# Designing a minibinder for an Hpt domain-containing protein

The target is an Hpt domain-containing protein from Gammaproteobacteria, possibly just one domain of it. The site comprises target T2, L4 and S5 in a loop, a helical stretch from R7 to Y19, and helical residues H55, R56, G59, S60, S63 and Y64.

Target sequence: MTELSPRAQVLQAQLLRRYLDSIPEKLTQLADAWAVVQASAWSADSLARLKTPVHRLAGSAGSYGLEEVGLAARTLDASLKVSGPTPEQQDEIEQQLETLLCALAVAQKKT

Starting binder, 80 residues: SRRAEYERMSKRELVRELARILGKLPGLRELFESPEELADYSREDLIFFIERLADDVDWDAPPDEEYIEAAERAVDRREA

Co-folded model of the target and the binder:
Amino acid sequence: MTELSPRAQVLQAQLLRRYLDSIPEKLTQLADAWAVVQASAWSADSLARLKTPVHRLAGSAGSYGLEEVGLAARTLDASLKVSGPTPEQQDEIEQQLETLLCALAVAQKKT
Amino acid sequence: SRRAEYERMSKRELVRELARILGKLPGLRELFESPEELADYSREDLIFFIERLADDVDWDAPPDEEYIEAAERAVDRREA
Repeated sequence: MTELSPRAQVLQAQLLRRYLDSIPEKLTQLADAWAVVQASAWSADSLARLKTPVHRLAGSAGSYGLEEVGLAARTLDASLKVSGPTPEQQDEIEQQLETLLCALAVAQKKT
Repeated sequence: SRRAEYERMSKRELVRELARILGKLPGLRELFESPEELADYSREDLIFFIERLADDVDWDAPPDEEYIEAAERAVDRREA
């Protein structure tokens, strides 16, 4: 584990704060995308729309020390690669999304 | 991997890459007091910031050449 300089540690804390402050917007984006998945009966377009913010979280959250968010996002991101999910896959995606939303809510409270 | 690519880069190249990223992220650039500050970071610090900021960049946005050049001049001055 590489130790950051004192100045870089200050900047890391500021970047983390900004990332955490963006969580409400991320939650709204996920909720809106999920509502479209439900309204469209799991259309391919709606799943692609949901995958975009999930994929970004999967790539970024671990870098900010939000390991639970990162794990939940990577799990869901992998499940969203499937086109035309079966009912069982749909149940898994819903559960994984709930897990991600929970992890984001927990991370938000730490601010 | 992107990490392996960054680890092959010189400090000057890392400073340029971070300056390029920050020039496309003016809101986040404000956290850095100046482009010259980038020359004071270690390679490890530079890679750390690049990895966290690169995913937020609109790569279609125009570069800020003055910012990049100022950071590069600072590296050159410190290595002279």

Every structure and outcome here is computed, with no binding measurement behind it. Each candidate mutates the baseline, the best binder so far. At first this is the starting design, which has no reliable placement on the target.

## Y41→Q

What happens when a loop tyrosine becomes a smaller, polar glutamine?

Prediction: The effect is negative, so Y41 stays. Neither version docks convincingly, leaving no contacts to explain the drop.

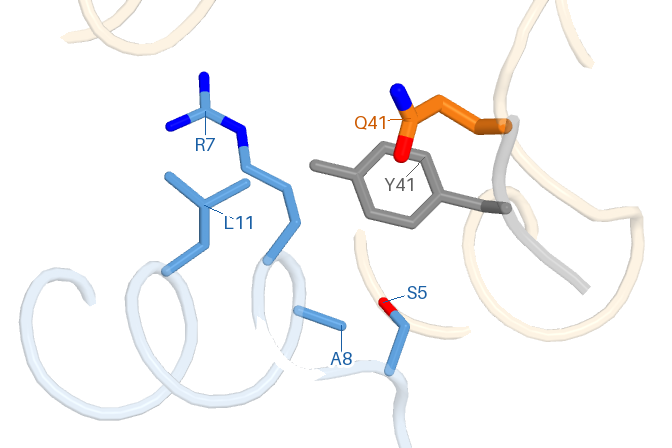
Y41→Q near target S5, R7, A8 and L11, with the old side chain gray, the new one orange and target residues blue. In every panel, a dashed line is a polar contact in that particular model; the text follows the consensus of the predictions, so the two can differ.

## E33→D

Does it matter if this loop acid is one carbon shorter?

Prediction: The ranking holds about level. The charge is preserved, the placement remains uncertain, and the baseline stands.

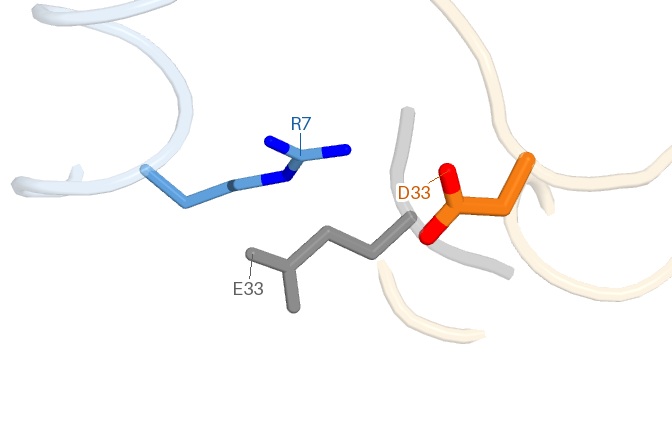
E33→D near target R7.

## D45→A

How does the binder fare with alanine replacing an acid in helix 5?

Prediction: It ranks lower, and D45 stays. Alanine's side chain cannot hydrogen-bond, but without a dependable pose the cause is unclear.

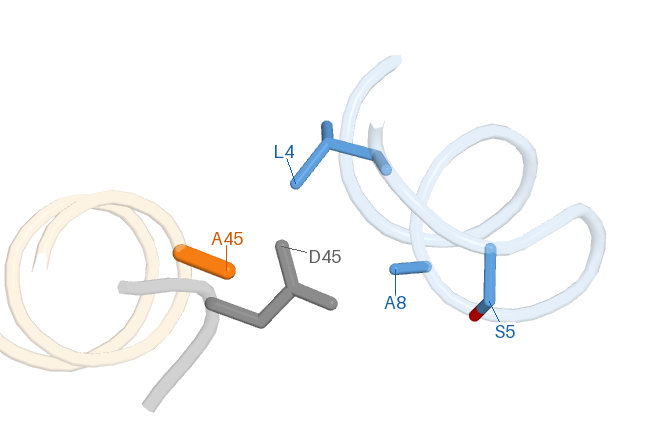
D45→A near target L4, S5 and A8.

## Y41→R and F48→L

What if two aromatic rings give way to arginine and leucine?

Prediction: The effect is negative, and both mutations are dropped. With docking still unresolved, neither can be singled out.

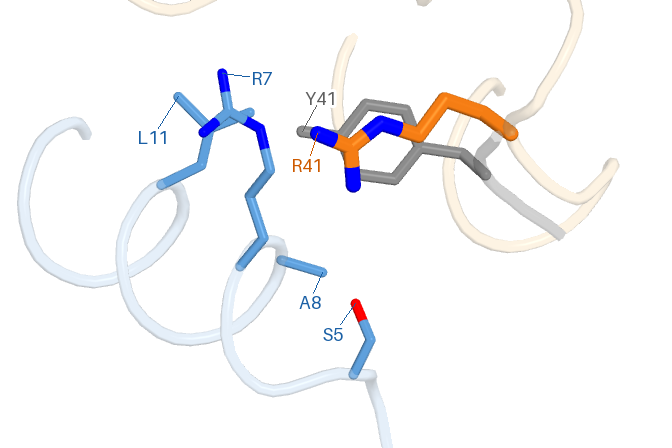
Y41→R near target S5, R7, A8 and L11.

## L31→N and R52→F

What comes of making helix 3 more polar and helix 5 more hydrophobic?

Prediction: Little changes. No trustworthy pose emerges, and the baseline remains.

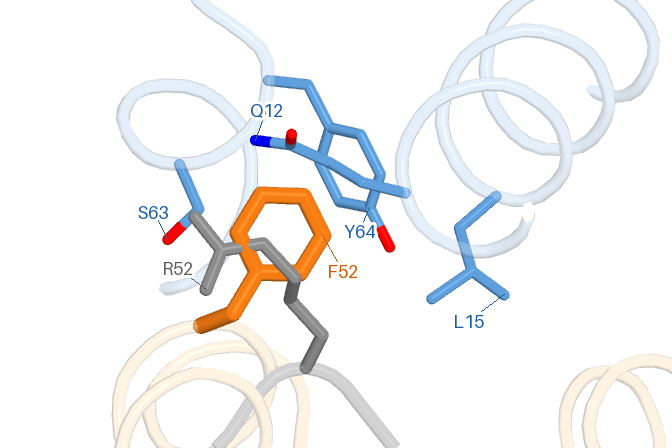
R52→F near target Q12, L15, S63 and Y64.

## F49→I and D55→L

How do two branched aliphatic side chains suit helix 5?

Prediction: The effect is roughly neutral. The binder still has no settled position, and neither mutation is kept.

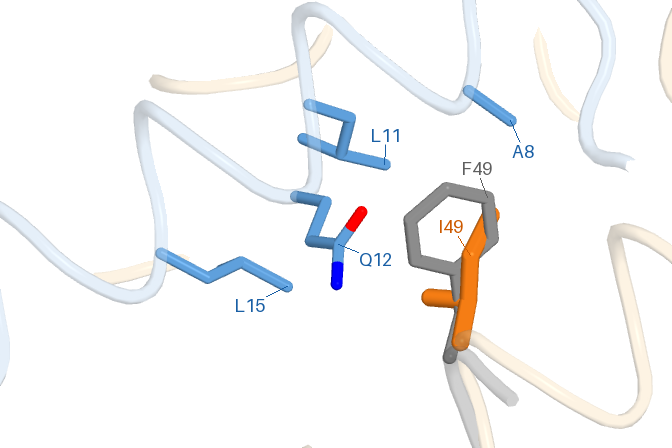
F49→I near target A8, L11, Q12 and L15.

## D55→Y and D56→E

What if neighboring aspartates in helix 5 become tyrosine and glutamate?

Prediction: The effect is positive, making this the new baseline. A defined pose now appears. Y55 lies against target G59 and S60, whose small size plausibly leaves room for a ring. E56 rests on target Y19 and forms a salt bridge with target K26, perhaps helped by its longer reach. Either mutation, or both, could be responsible.

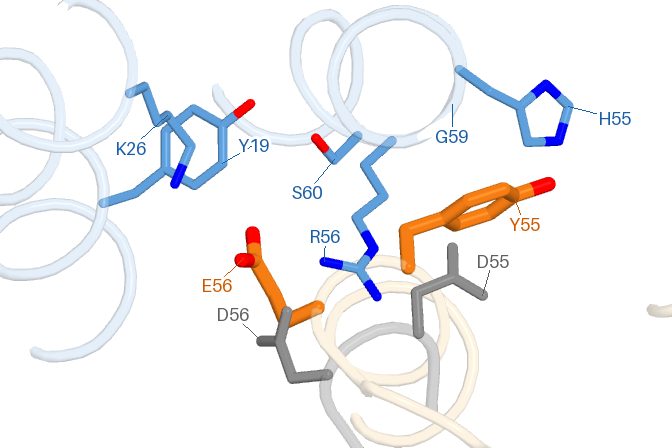
D55→Y and D56→E near target Y19, K26, H55, R56, G59 and S60.

## E30→K and D40→E

What follows from reversing a charge in helix 3 and lengthening an acid in helix 4?

Prediction: The rank barely moves, and the baseline stands. Salt bridges from E30 to target R18 and from D40 to target R7 both vanish, as does binder Y41's contact with target L11. These bridges appear dispensable.

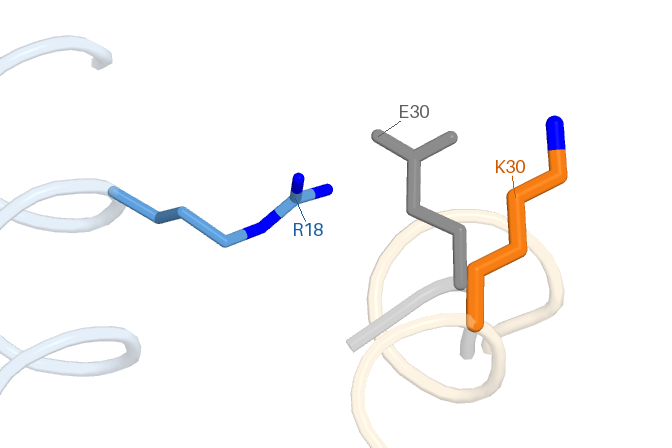
E30→K near target R18.

## Y41→F

What does removing this loop tyrosine's hydroxyl do?

Prediction: The candidate ranks higher, and F41 is carried forward. Both rings sit against target R7, A8 and L11, so the contacts alone do not explain the gain. A nonpolar ring may suit this largely hydrophobic patch, which would also fit the earlier declines with glutamine and arginine.

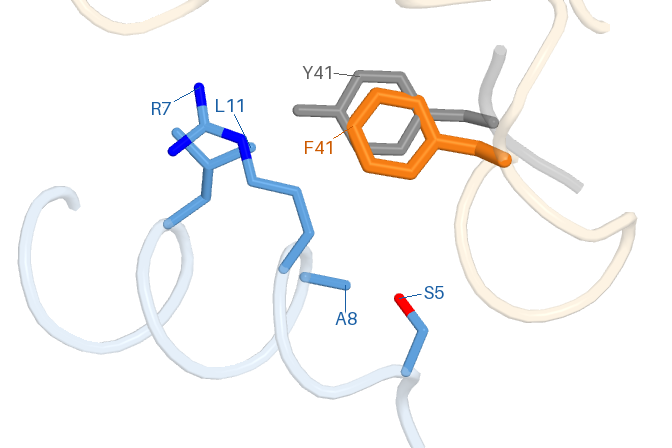
Y41→F near target S5, R7, A8 and L11.

## E33→D and R52→L

How does the shorter loop acid fare alongside a leucine in helix 5?

Prediction: The effect is positive, and both join the baseline. E33 only grazed target R7, whereas D33 forms a salt bridge with it. L52 keeps arginine's contacts with target S63 and Y64 and adds target L15, a natural hydrophobic partner, which binder L28 now also meets. E33→D alone was neutral before the binder had a pose, so credit cannot be divided.

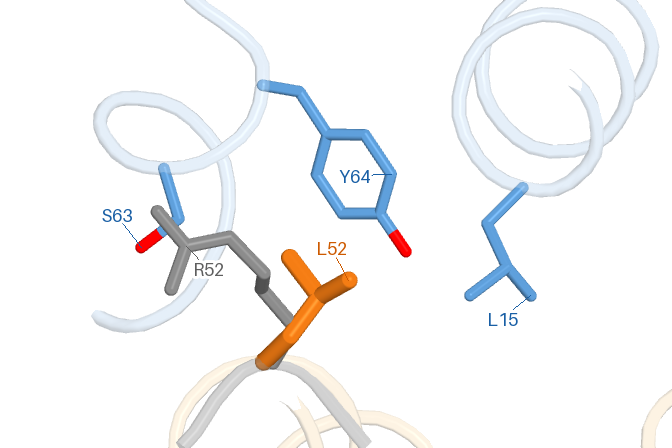
R52→L near target L15, S63 and Y64.

## L28→V and F48→V

What happens when hydrophobic residues in helices 3 and 5 shrink to valine?

Prediction: This pair ranks higher and becomes the baseline. V28 merely brushes target L15 and R18, where leucine rested firmly. V48 keeps target L4 but loses Q12. Binder L31 and L52 lose target L15, while L52 gains a backbone hydrogen bond to target Y64. Less bulk may let the binder seat differently, though neither mutation is isolated.

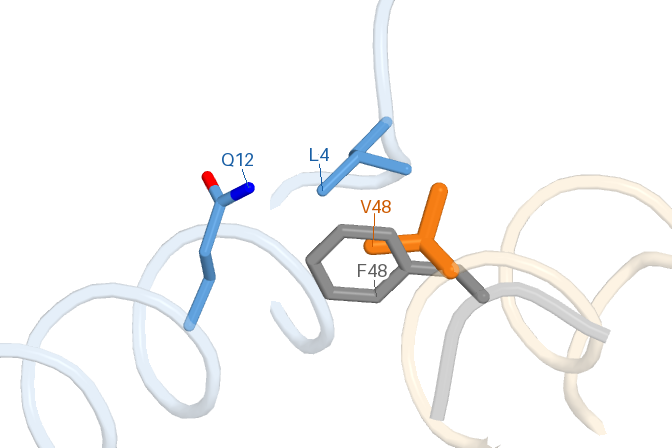
F48→V near target L4 and Q12.

## S42→T and E79→L

What about a loop threonine together with a leucine in helix 6?

Prediction: There is no clear change, and neither is kept. Neither position holds a lasting target contact, before or after. Elsewhere, binder V28 settles onto target R18, and binder L31 leaves target Q14.

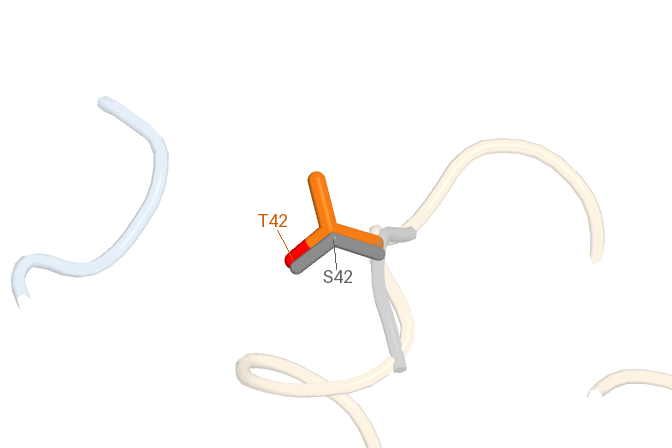
S42→T, with no target residue close enough to draw.

## E51→Y and L52→S

How does helix 5 respond to a ring beside a small polar residue?

Prediction: The effect is negative, so the baseline stays. Y51 preserves the backbone hydrogen bond to target S63. S52 keeps its contacts with target Y64 and hydrogen-bonds to target Q12, but stops packing against target S63. The new bond may not repay the loss of leucine's nonpolar surface, although Y51 could also contribute.

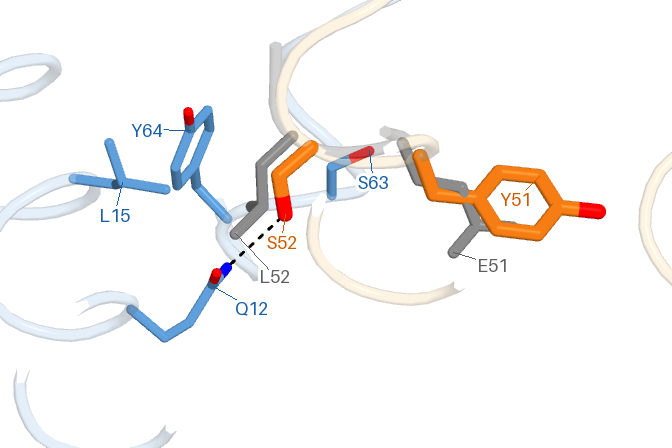
L52→S and E51→Y near target Q12, L15, S63 and Y64.

## S42→T and F49→L

What if the loop threonine is paired with leucine replacing a ring in helix 5?

Prediction: The candidate ranks about even and is not adopted. T42 still has no stable target partner. F49 touched target A8, L11 and L15, while L49 keeps only L11. Binder L52 picks up target Q12 and L15, possibly compensating.

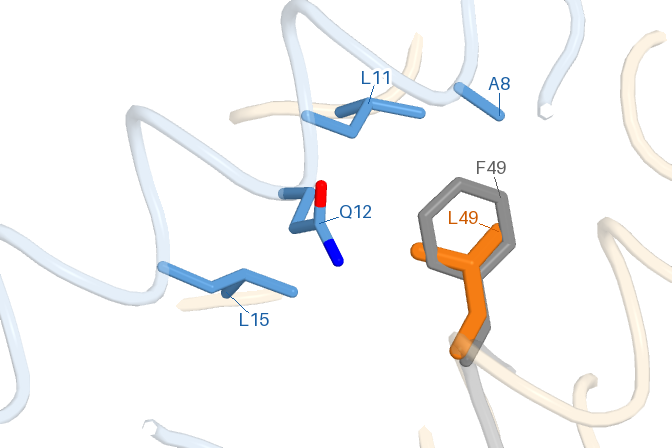
F49→L near target A8, L11, Q12 and L15.

## F32→V and E37→D

What follows from shortening both a hydrophobic loop residue and an acid in helix 4?

Prediction: The effect is strongly negative, and both are discarded. V32 scarcely reaches target L11, which F32 covered. D37 still pairs with target R7, but binder D33 and L31 lose their salt bridge and backbone hydrogen bond to it. New contacts from binder L31 to target L11 and binder F49 to target Q12 apparently cannot offset this.

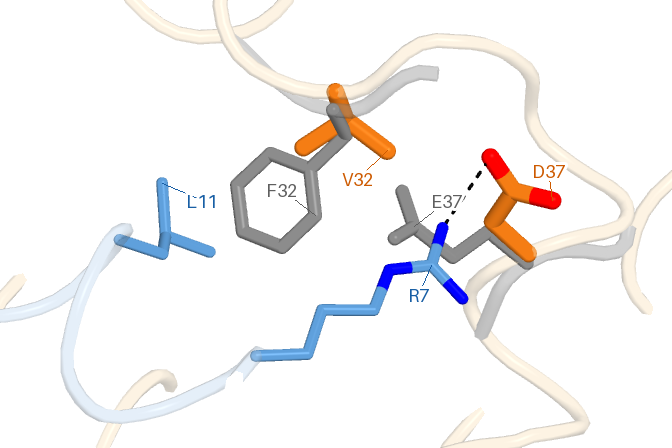
E37→D and F32→V near target R7 and L11.

## F49→Y

What does adding a hydroxyl to this helix 5 ring do?

Prediction: The candidate ranks far lower, so F49 stays. Y49 keeps target L11 and L15 but loses A8. Binder D45 loses its hydrogen bond to the target S5 backbone, and binder L53 leaves target L15, although binder V28 gains target R18. The hydroxyl probably fits poorly in this nonpolar patch and displaces its neighbors.

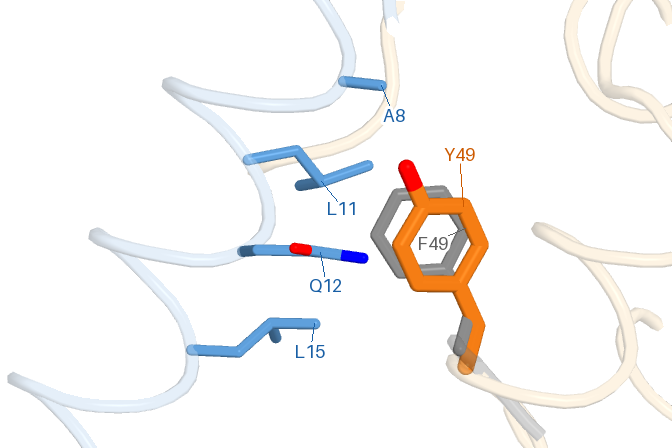
F49→Y near target A8, L11, Q12 and L15.

## F49→L

How does leucine fare here on its own?

Prediction: The effect is essentially neutral, and the baseline is unchanged. Again L49 gives up target A8 and L15 but keeps L11, while binder L52 gains target Q12 and L15. Nonpolar character seems to matter more here than a ring.

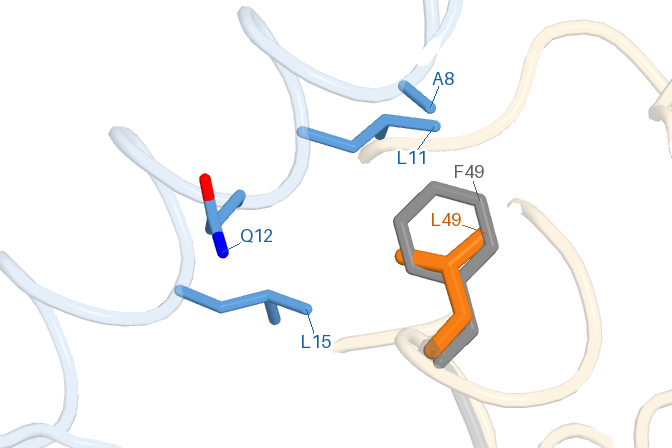
F49→L near target A8, L11, Q12 and L15.

## L31→T and L53→Q

What if leucines in helices 3 and 5 both turn polar?

Prediction: The rank falls sharply, and both leucines stay. T31 still touches target Q14 but loses the backbone hydrogen bond to target R7. Q53 remains on target L15 and hydrogen-bonds to target Y64. Despite other new contacts, binder D33's salt bridge to target R7 and binder D45's bond to the target S5 backbone disappear. Disturbing these polar links may explain the fall.

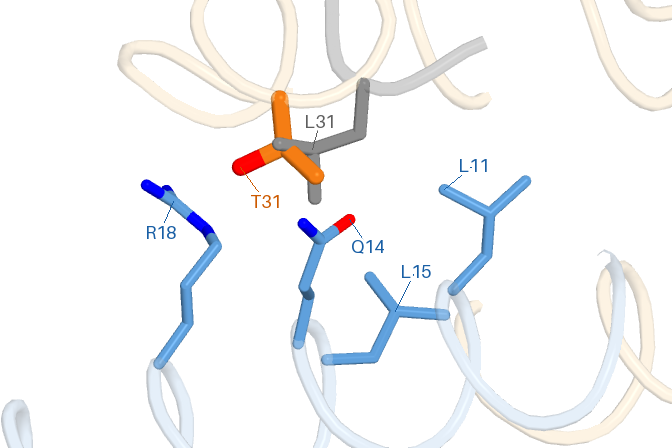
L31→T near target L11, Q14, L15 and R18.

## E37→D and E51→V

What happens when glutamates in helices 4 and 5 become aspartate and valine?

Prediction: The effect is negative, and the baseline is retained. D37 loses the salt bridge to target R7. V51 only skims target S63, without the backbone hydrogen bond, perhaps because valine suits helices poorly. Either loss could matter.

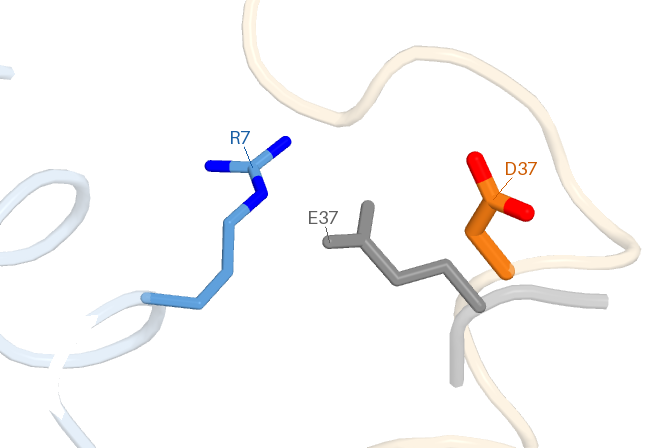
E37→D near target R7.

## What this target wants from a binder

The best design carries L28→V, E33→D, Y41→F, F48→V, R52→L, D55→Y and D56→E. It ranks far above the start, with a confidently predicted interface.

Final binder: SRRAEYERMSKRELVRELARILGKLPGVRELFDSPEELADFSREDLIVFIELLAYEVDWDAPPDEEYIEAAERAVDRREA

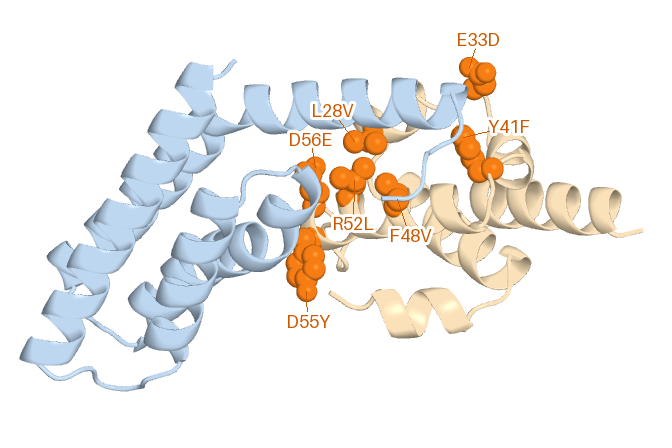
The final complex, with the target pale blue, the binder pale orange and side chains that differ from the start as orange spheres.

The predictions favor nonpolar cover for target A8, L11 and L15, supplied by binder F32, F41, F49 and L53. Phenylalanine outranks tyrosine at binder positions 41 and 49, and leucine is tolerated at 49. Valine suffices at 28 and at 48, which meets target L4.

Around this core, they favor acids: binder D33 and E37 pair with target R7, which binder L31 also holds through a backbone hydrogen bond, and binder D45 hydrogen-bonds to target S5. On the other side, binder E51 and L52 engage target S63 and Y64, binder Y55 covers target G59 and S60, and binder E56 rests on target Y19.

The clearest thing to avoid is a hydroxyl on the ring at binder position 49. With less certainty, since these mutations came in pairs, the predictions also disfavor shortening binder F32 or E37, replacing E51, and making L31, L52 or L53 polar.